Mutational analysis of a nanobody designed against a CHCH domain-containing protein

The target, a CHCH domain-containing protein from Heterotrichida, was represented by this sequence: MSWNFFDSWKSKRSSEKPIKCNEKEMADQESKCKKIYSVWQECVDNCGFNDPVCREKHLDKYYKCVTIQNRMKTYLLDQDLHK

The starting binder was a nanobody with this sequence: QVQLVESGGGLVQAGGSLRLSCAASGFTFPIFYMAWYRQAPGKEREWVAAIDSPTGRPRYADSVKGRFTISRDNAKNTVYLQMNSLKPEDTAVYYCNVLTYDSGGRRYEYWGQGTQVTVSA

In silico complex, binder last:
Amino acid sequence: MSWNFFDSWKSKRSSEKPIKCNEKEMADQESKCKKIYSVWQECVDNCGFNDPVCREKHLDKYYKCVTIQNRMKTYLLDQDLHK
Amino acid sequence: QVQLVESGGGLVQAGGSLRLSCAASGFTFPIFYMAWYRQAPGKEREWVAAIDSPTGRPRYADSVKGRFTISRDNAKNTVYLQMNSLKPEDTAVYYCNVLTYDSGGRRYEYWGQGTQVTVSA
């Protein structure tokens, strides 16, 4: 019955409102998040993993992007379950 | 209450191996990533390895690439650092580090108390 801290990003978050989308919009969001992740990786490679600018400019953006991505996944999963 | 408990440190001969563990408890928000840092006497704390929750992709400092492996066991809420081919230069206190975001998007950082690793020649 224990909640797994590491897997919460892979599962539906009950408090997050789904974002209505189609599969193309989902794919576009995934591509956007991959780009942000790559920019963060490059920042870390140049300035260090714990660099505050890399965190503020890039990591926080990546977090926000993935949150939106998860809300879109939630919508698509709900549509499948009610098919 | 949040707790990060490191274990698995000790004294080992050069060329040997150790496996560090970091057990996490008491978090109310998902762990975004977990990292290992280390601090040798008279030196600044330095990053060693990290793994993030969204991708599960490991990352390593150049000084440990090919020798150290970060992994996680989700069922145990635990992250590991497998340290192989240890060198005297790896001697340090090793710290577990966790980063979370709250519902408002505010970032929080947590640290364990550390576990000593000593590599003798």

Residues were numbered sequentially along each chain, not by an antibody scheme. All complexes were modelled, and the binding outcomes were predictions drawn from them rather than measurements.

The site was largely helical and rich in aromatic residues. Initially, the binder's CDR1 loop lay against target F5, W9, L59, Y62 and Y63, while CDR2 met target Y37, W40 and Q41. Both loops and framework W47 gathered around target F49, and CDR3 formed salt bridges with target R55 and D60. Each round mutated the best design so far, termed the template, and was compared with it.

Round 1. The effect of F32->M and Y101->F was to reduce predicted binding. Binder M32 kept target L59 and Y62 but lost W9 and Y63. Binder F101, lacking a hydroxyl, lost the hydrogen bond to target D60, although it gained contact with L59 and a backbone hydrogen bond to Y63. The pose shifted, and the pair was discarded.

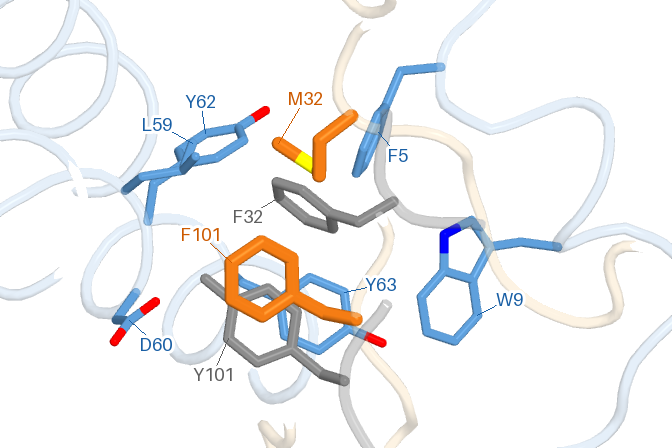
F32->M and Y101->F near target W9, L59, D60, Y62 and Y63, with old side chains gray, new ones orange and target residues blue. Each close-up shows one of several predicted models, with close polar atoms joined by dashes; the discussion ignores those that don't recur across predictions.

Round 2. The binder was altered by P54->E and Y101->F, and its predicted grip stayed about the same. Where proline had rested against target Y62, E54 hydrogen-bonded to it and formed a salt bridge with target K10. These gains may have offset the loss of the D60 hydrogen bond at binder position 101. The template was kept.

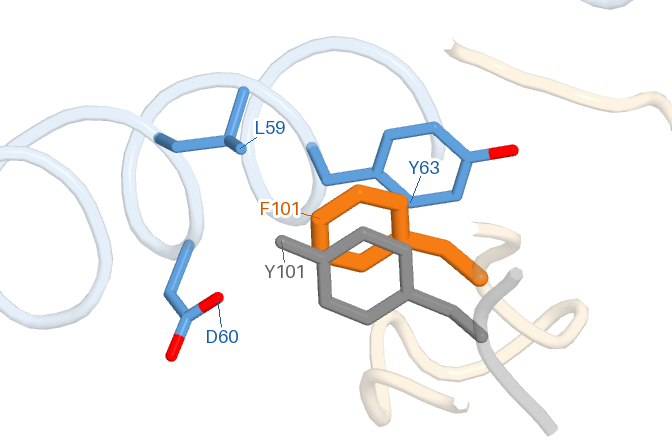
Y101->F beside target L59, D60 and Y63.

Round 3. In the variant carrying R57->N and R107->K, the predicted hold on the target was weaker. Binder R57 had only grazed target Y37 and Q41, whereas R107 had formed a salt bridge with D60. No reliable pose emerged to show whether the shorter lysine could do likewise, and neither mutation was retained.

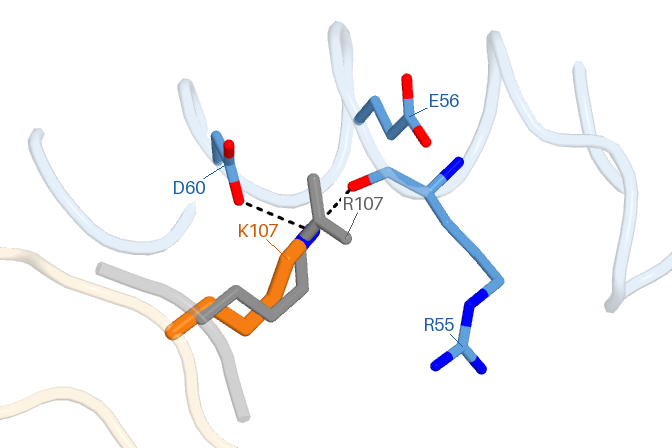
R107->K beside target R55, E56 and D60.

Round 4. For predicted binding, R107->S was very harmful and was rejected. The variant could not be placed with confidence, but this single change isolated binder R107. Its salt bridge with target D60, which serine cannot form, probably outweighed any repulsion from nearby target R55.

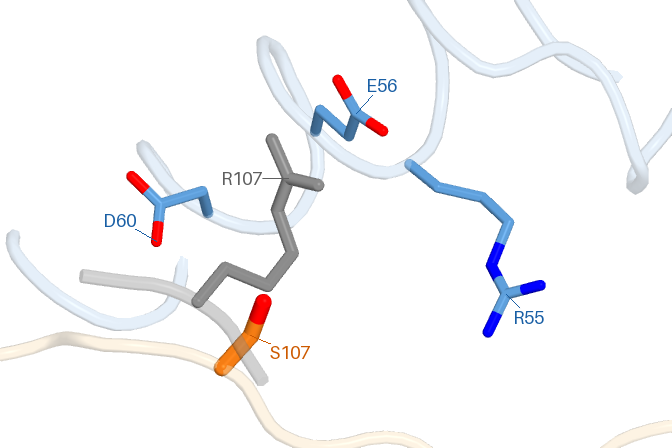
R107->S with target R55, E56 and D60.

Round 5. T55->K yielded a binder predicted to be roughly equivalent to the template, which was kept. Lysine lay against target Y37 as threonine had. Nearby, binder R57 gained polar contacts with target Q41 and D45 while some packing was lost elsewhere, with no evident net benefit.

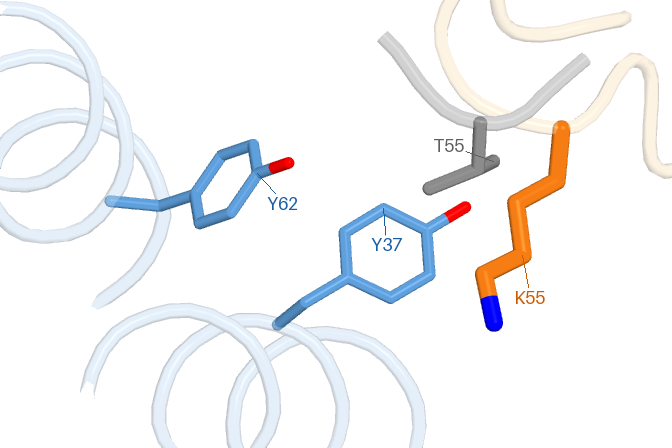
T55->K beside target Y37 and Y62.

Round 6. With G26->F and R107->D, predicted binding deteriorated sharply, and both were dropped. Binder G26 had made no steady contact, and the variant had no dependable pose. Aspartate at 107 would replace the attraction to target D60 with repulsion, a plausible cause, although F26 may have contributed.

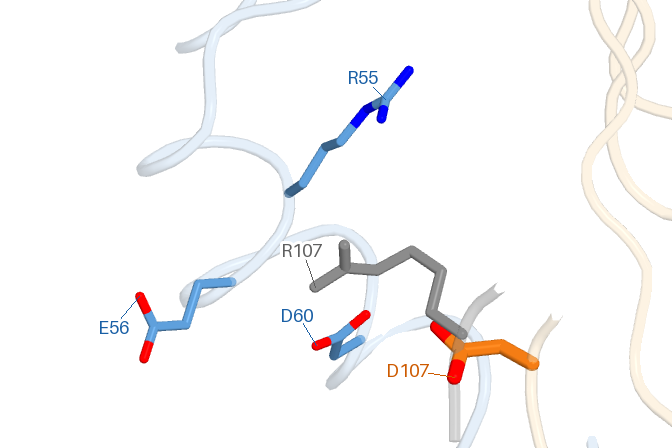
R107->D near target R55, E56 and D60, with the variant laid onto the template's pose.

Round 7. R59->K reduced predicted engagement of the target and was not adopted. Binder R59 had hydrogen-bonded to target Y37 and Q41 and lain against W40, Q41 and F49. Lysine preserves the charge but may have suited this aromatic surface less well than arginine's flat end group; the pose was too uncertain to tell.

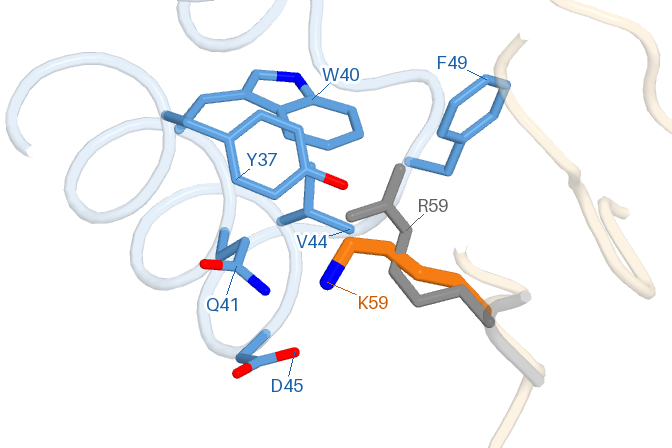
R59->K among target Y37, W40, Q41, V44, D45 and F49.

Round 8. The binder was altered by D52->K and G105->L, which greatly loosened its predicted grip. Binder D52 had hydrogen-bonded to target Y37, and G105 had just brushed Y63. Without a trustworthy pose or separate variants, the charge reversal and the added bulk could not be disentangled. Both were discarded.

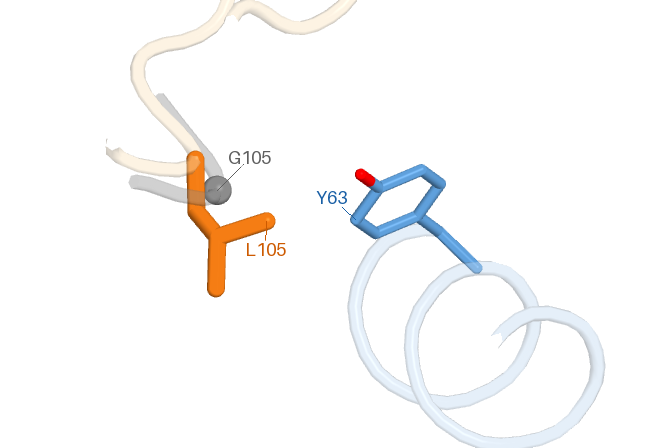
G105->L near target Y63, with the variant laid onto the template's pose.

Round 9. In the A50->L variant, the predicted hold was far weaker, so alanine stayed. Binder A50 had sat against target F49, alongside binder Y33, W47 and R59. Leucine probably overfilled the space that received this ring, although no reliable pose was available to show a clash.

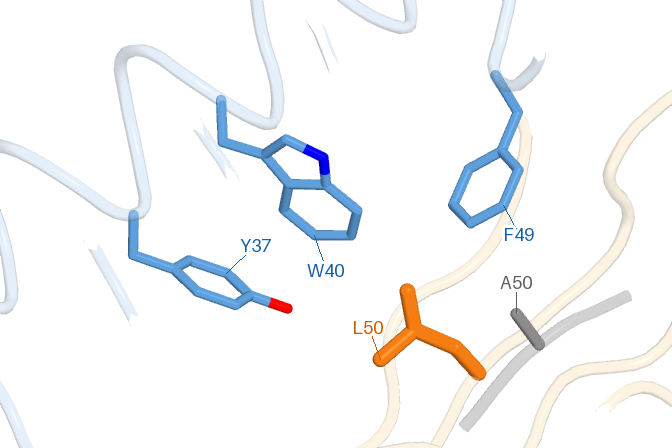
A50->L beside target Y37, W40 and F49.

Round 10. For predicted binding, F29->D with R59->M was beneficial, and this variant became the template. Binder position 29 only skimmed target W3 before and after. Binder M59 gave up arginine's hydrogen bonds but added target Y37 and V44 to its packing against W40, Q41 and F49. A flexible, uncharged side chain plausibly suited this largely hydrophobic patch, though neither mutation was tested alone.

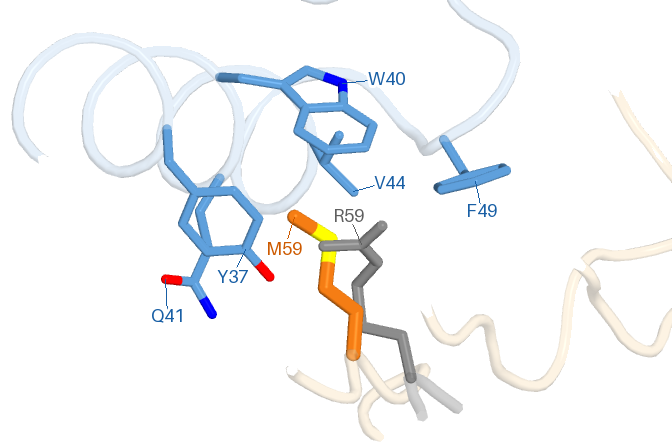
R59->M among target Y37, W40, Q41, V44 and F49.

Round 11. T55->L yielded a binder predicted to be much tighter and was carried forward. Leucine, like threonine in this template, scarcely reached target Y62, so its direct contacts did not explain the gain. The effect may have been indirect: binder Y33 exchanged a hydrogen bond to target R55 for packing and a hydrogen bond with W40, and binder P30 gained contact with target W9.

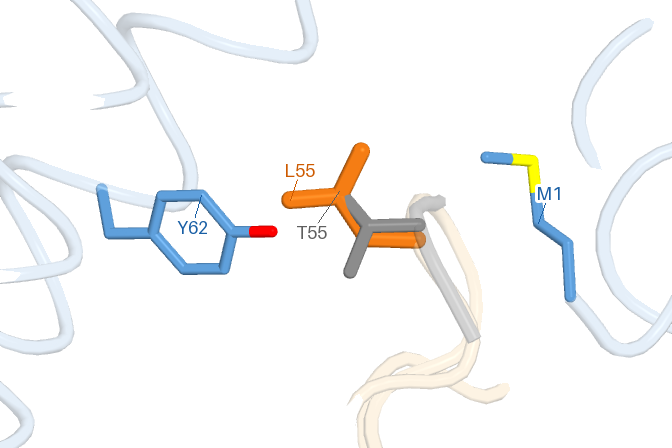
T55->L near target M1 and Y62.

Round 12. With G105->A, predicted binding deteriorated sharply, and the template stood. The added methyl group turned a glancing contact with target Y63 into packing, but binder Y33 lost its hydrogen bond to target W40. Alanine may have restricted a loop shape open to glycine, though the contacts did not clearly account for so large a loss.

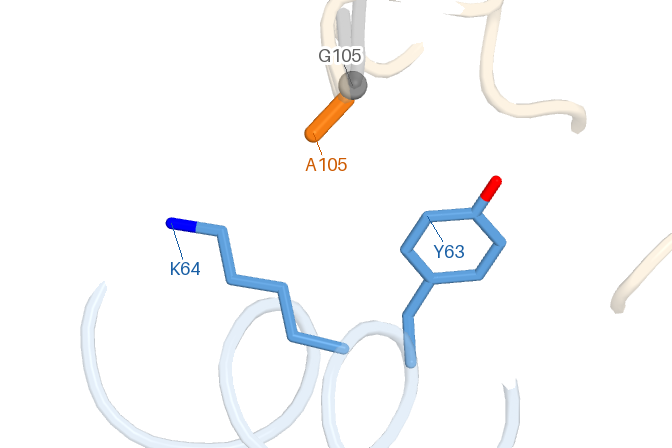
G105->A beside target Y63 and K64.

Round 13. The effect of P54->V and G105->A was to improve predicted engagement, and both entered the template. Binder V54 kept proline's contact with target V66 and added F5, while A105 again met target Y63. Binder R57 replaced D52 as a hydrogen-bond partner of target Y62. Only valine distinguished this variant from the previous one, so it accounted for the recovery, perhaps through fuller hydrophobic packing.

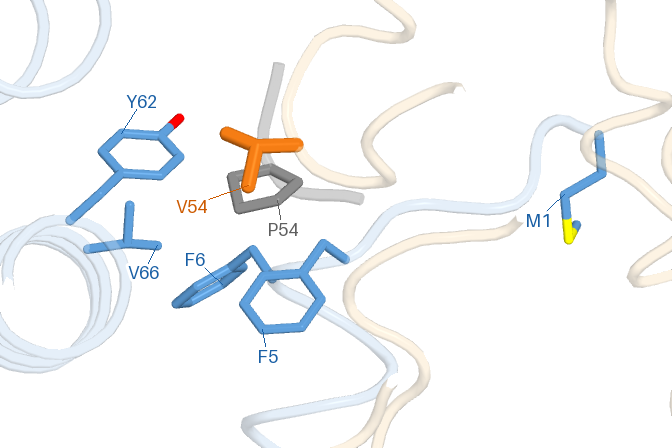
P54->V among target M1, F5, F6, Y62 and V66.

Round 14. The binder was altered by T28->I and R57->Y, and its predicted grip loosened. Binder position 28 remained at the fringe, near target K12. Binder Y57 still lay against target Y37 but lacked arginine's hydrogen bond to Y62, a possible cause even though binder D52 regained that partner. The pair was set aside.

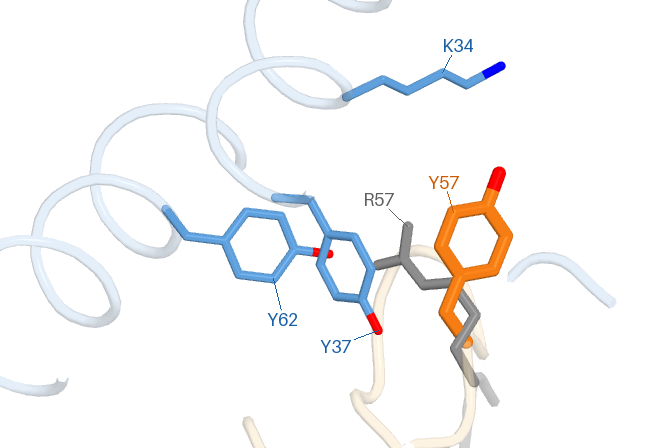
R57->Y near target K34, Y37 and Y62.

Round 15. In the variant carrying S53->V and R57->M, the predicted hold was far weaker, and the template was kept. Binder S53 had rested against target F5, which the bulkier valine only grazed. Binder M57 retained target Y37 but not the hydrogen bond to Y62. A salt bridge that the template had by then acquired, between binder D29 and target R13, also disappeared, suggesting a disturbance that reached CDR1.

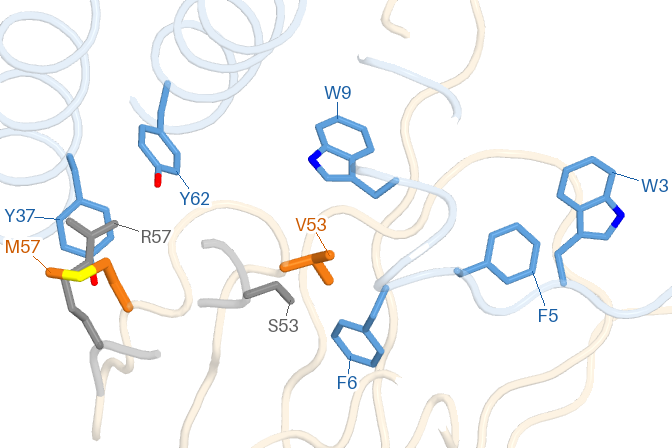
S53->V and R57->M with target F5, F6, Y37 and Y62.

Round 16. For predicted binding, S53->D with R57->T was very harmful, and neither was kept. The pose shifted: binder D53 left target F5 for a salt bridge with R55, T57 made no steady contact, and binder P30 lost target F5, S8 and W9. The new charge pair apparently could not repay the lost packing.

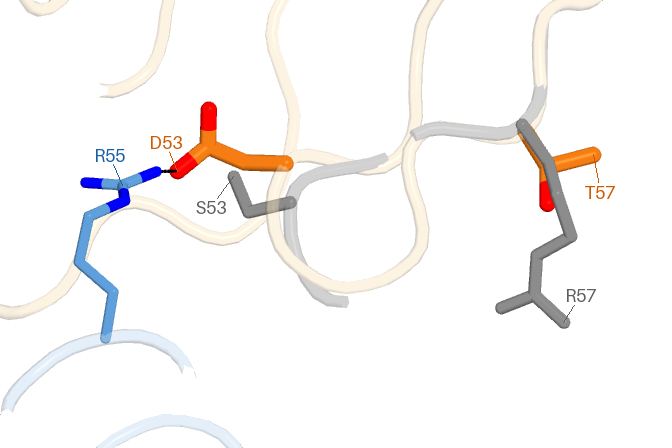
S53->D and R57->T with target R55, the template laid onto the new pose.

The best design was that of round 13, which carried F29->D, P54->V, T55->L, R59->M and G105->A. Its interface was modelled with confidence, and it was predicted to bind far better than the starting nanobody.

Its sequence was: QVQLVESGGGLVQAGGSLRLSCAASGFTDPIFYMAWYRQAPGKEREWVAAIDSVLGRPMYADSVKGRFTISRDNAKNTVYLQMNSLKPEDTAVYYCNVLTYDSGARRYEYWGQGTQVTVSA

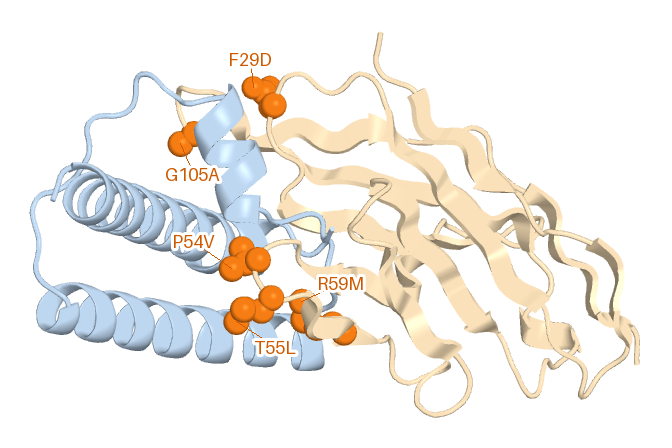
The final complex, with the target pale blue, the binder pale orange and side chains differing from the start as orange spheres.

Overall, the predictions favored close hydrophobic packing supported by specific polar contacts. Around target W40, V44 and F49, they favored a binder surface of aromatic Y33 and W47, a small residue at 50 and methionine at 59. Toward target F5 and V66, they favored aromatic F32 and compact P30, S53 and V54, with leucine at 55 helping for unclear reasons. The favored polar pairs joined binder R107 and Y101 to target D60, binder E109 to target R55, and binder R57 to target Y62, although only R107 was probed by a single mutation.

The predictions argued against replacing binder R107, enlarging A50, placing lysine at 59 or introducing A105 without V54. On the weaker evidence of paired mutations, they also favored leaving binder F32, S53 and R57 intact.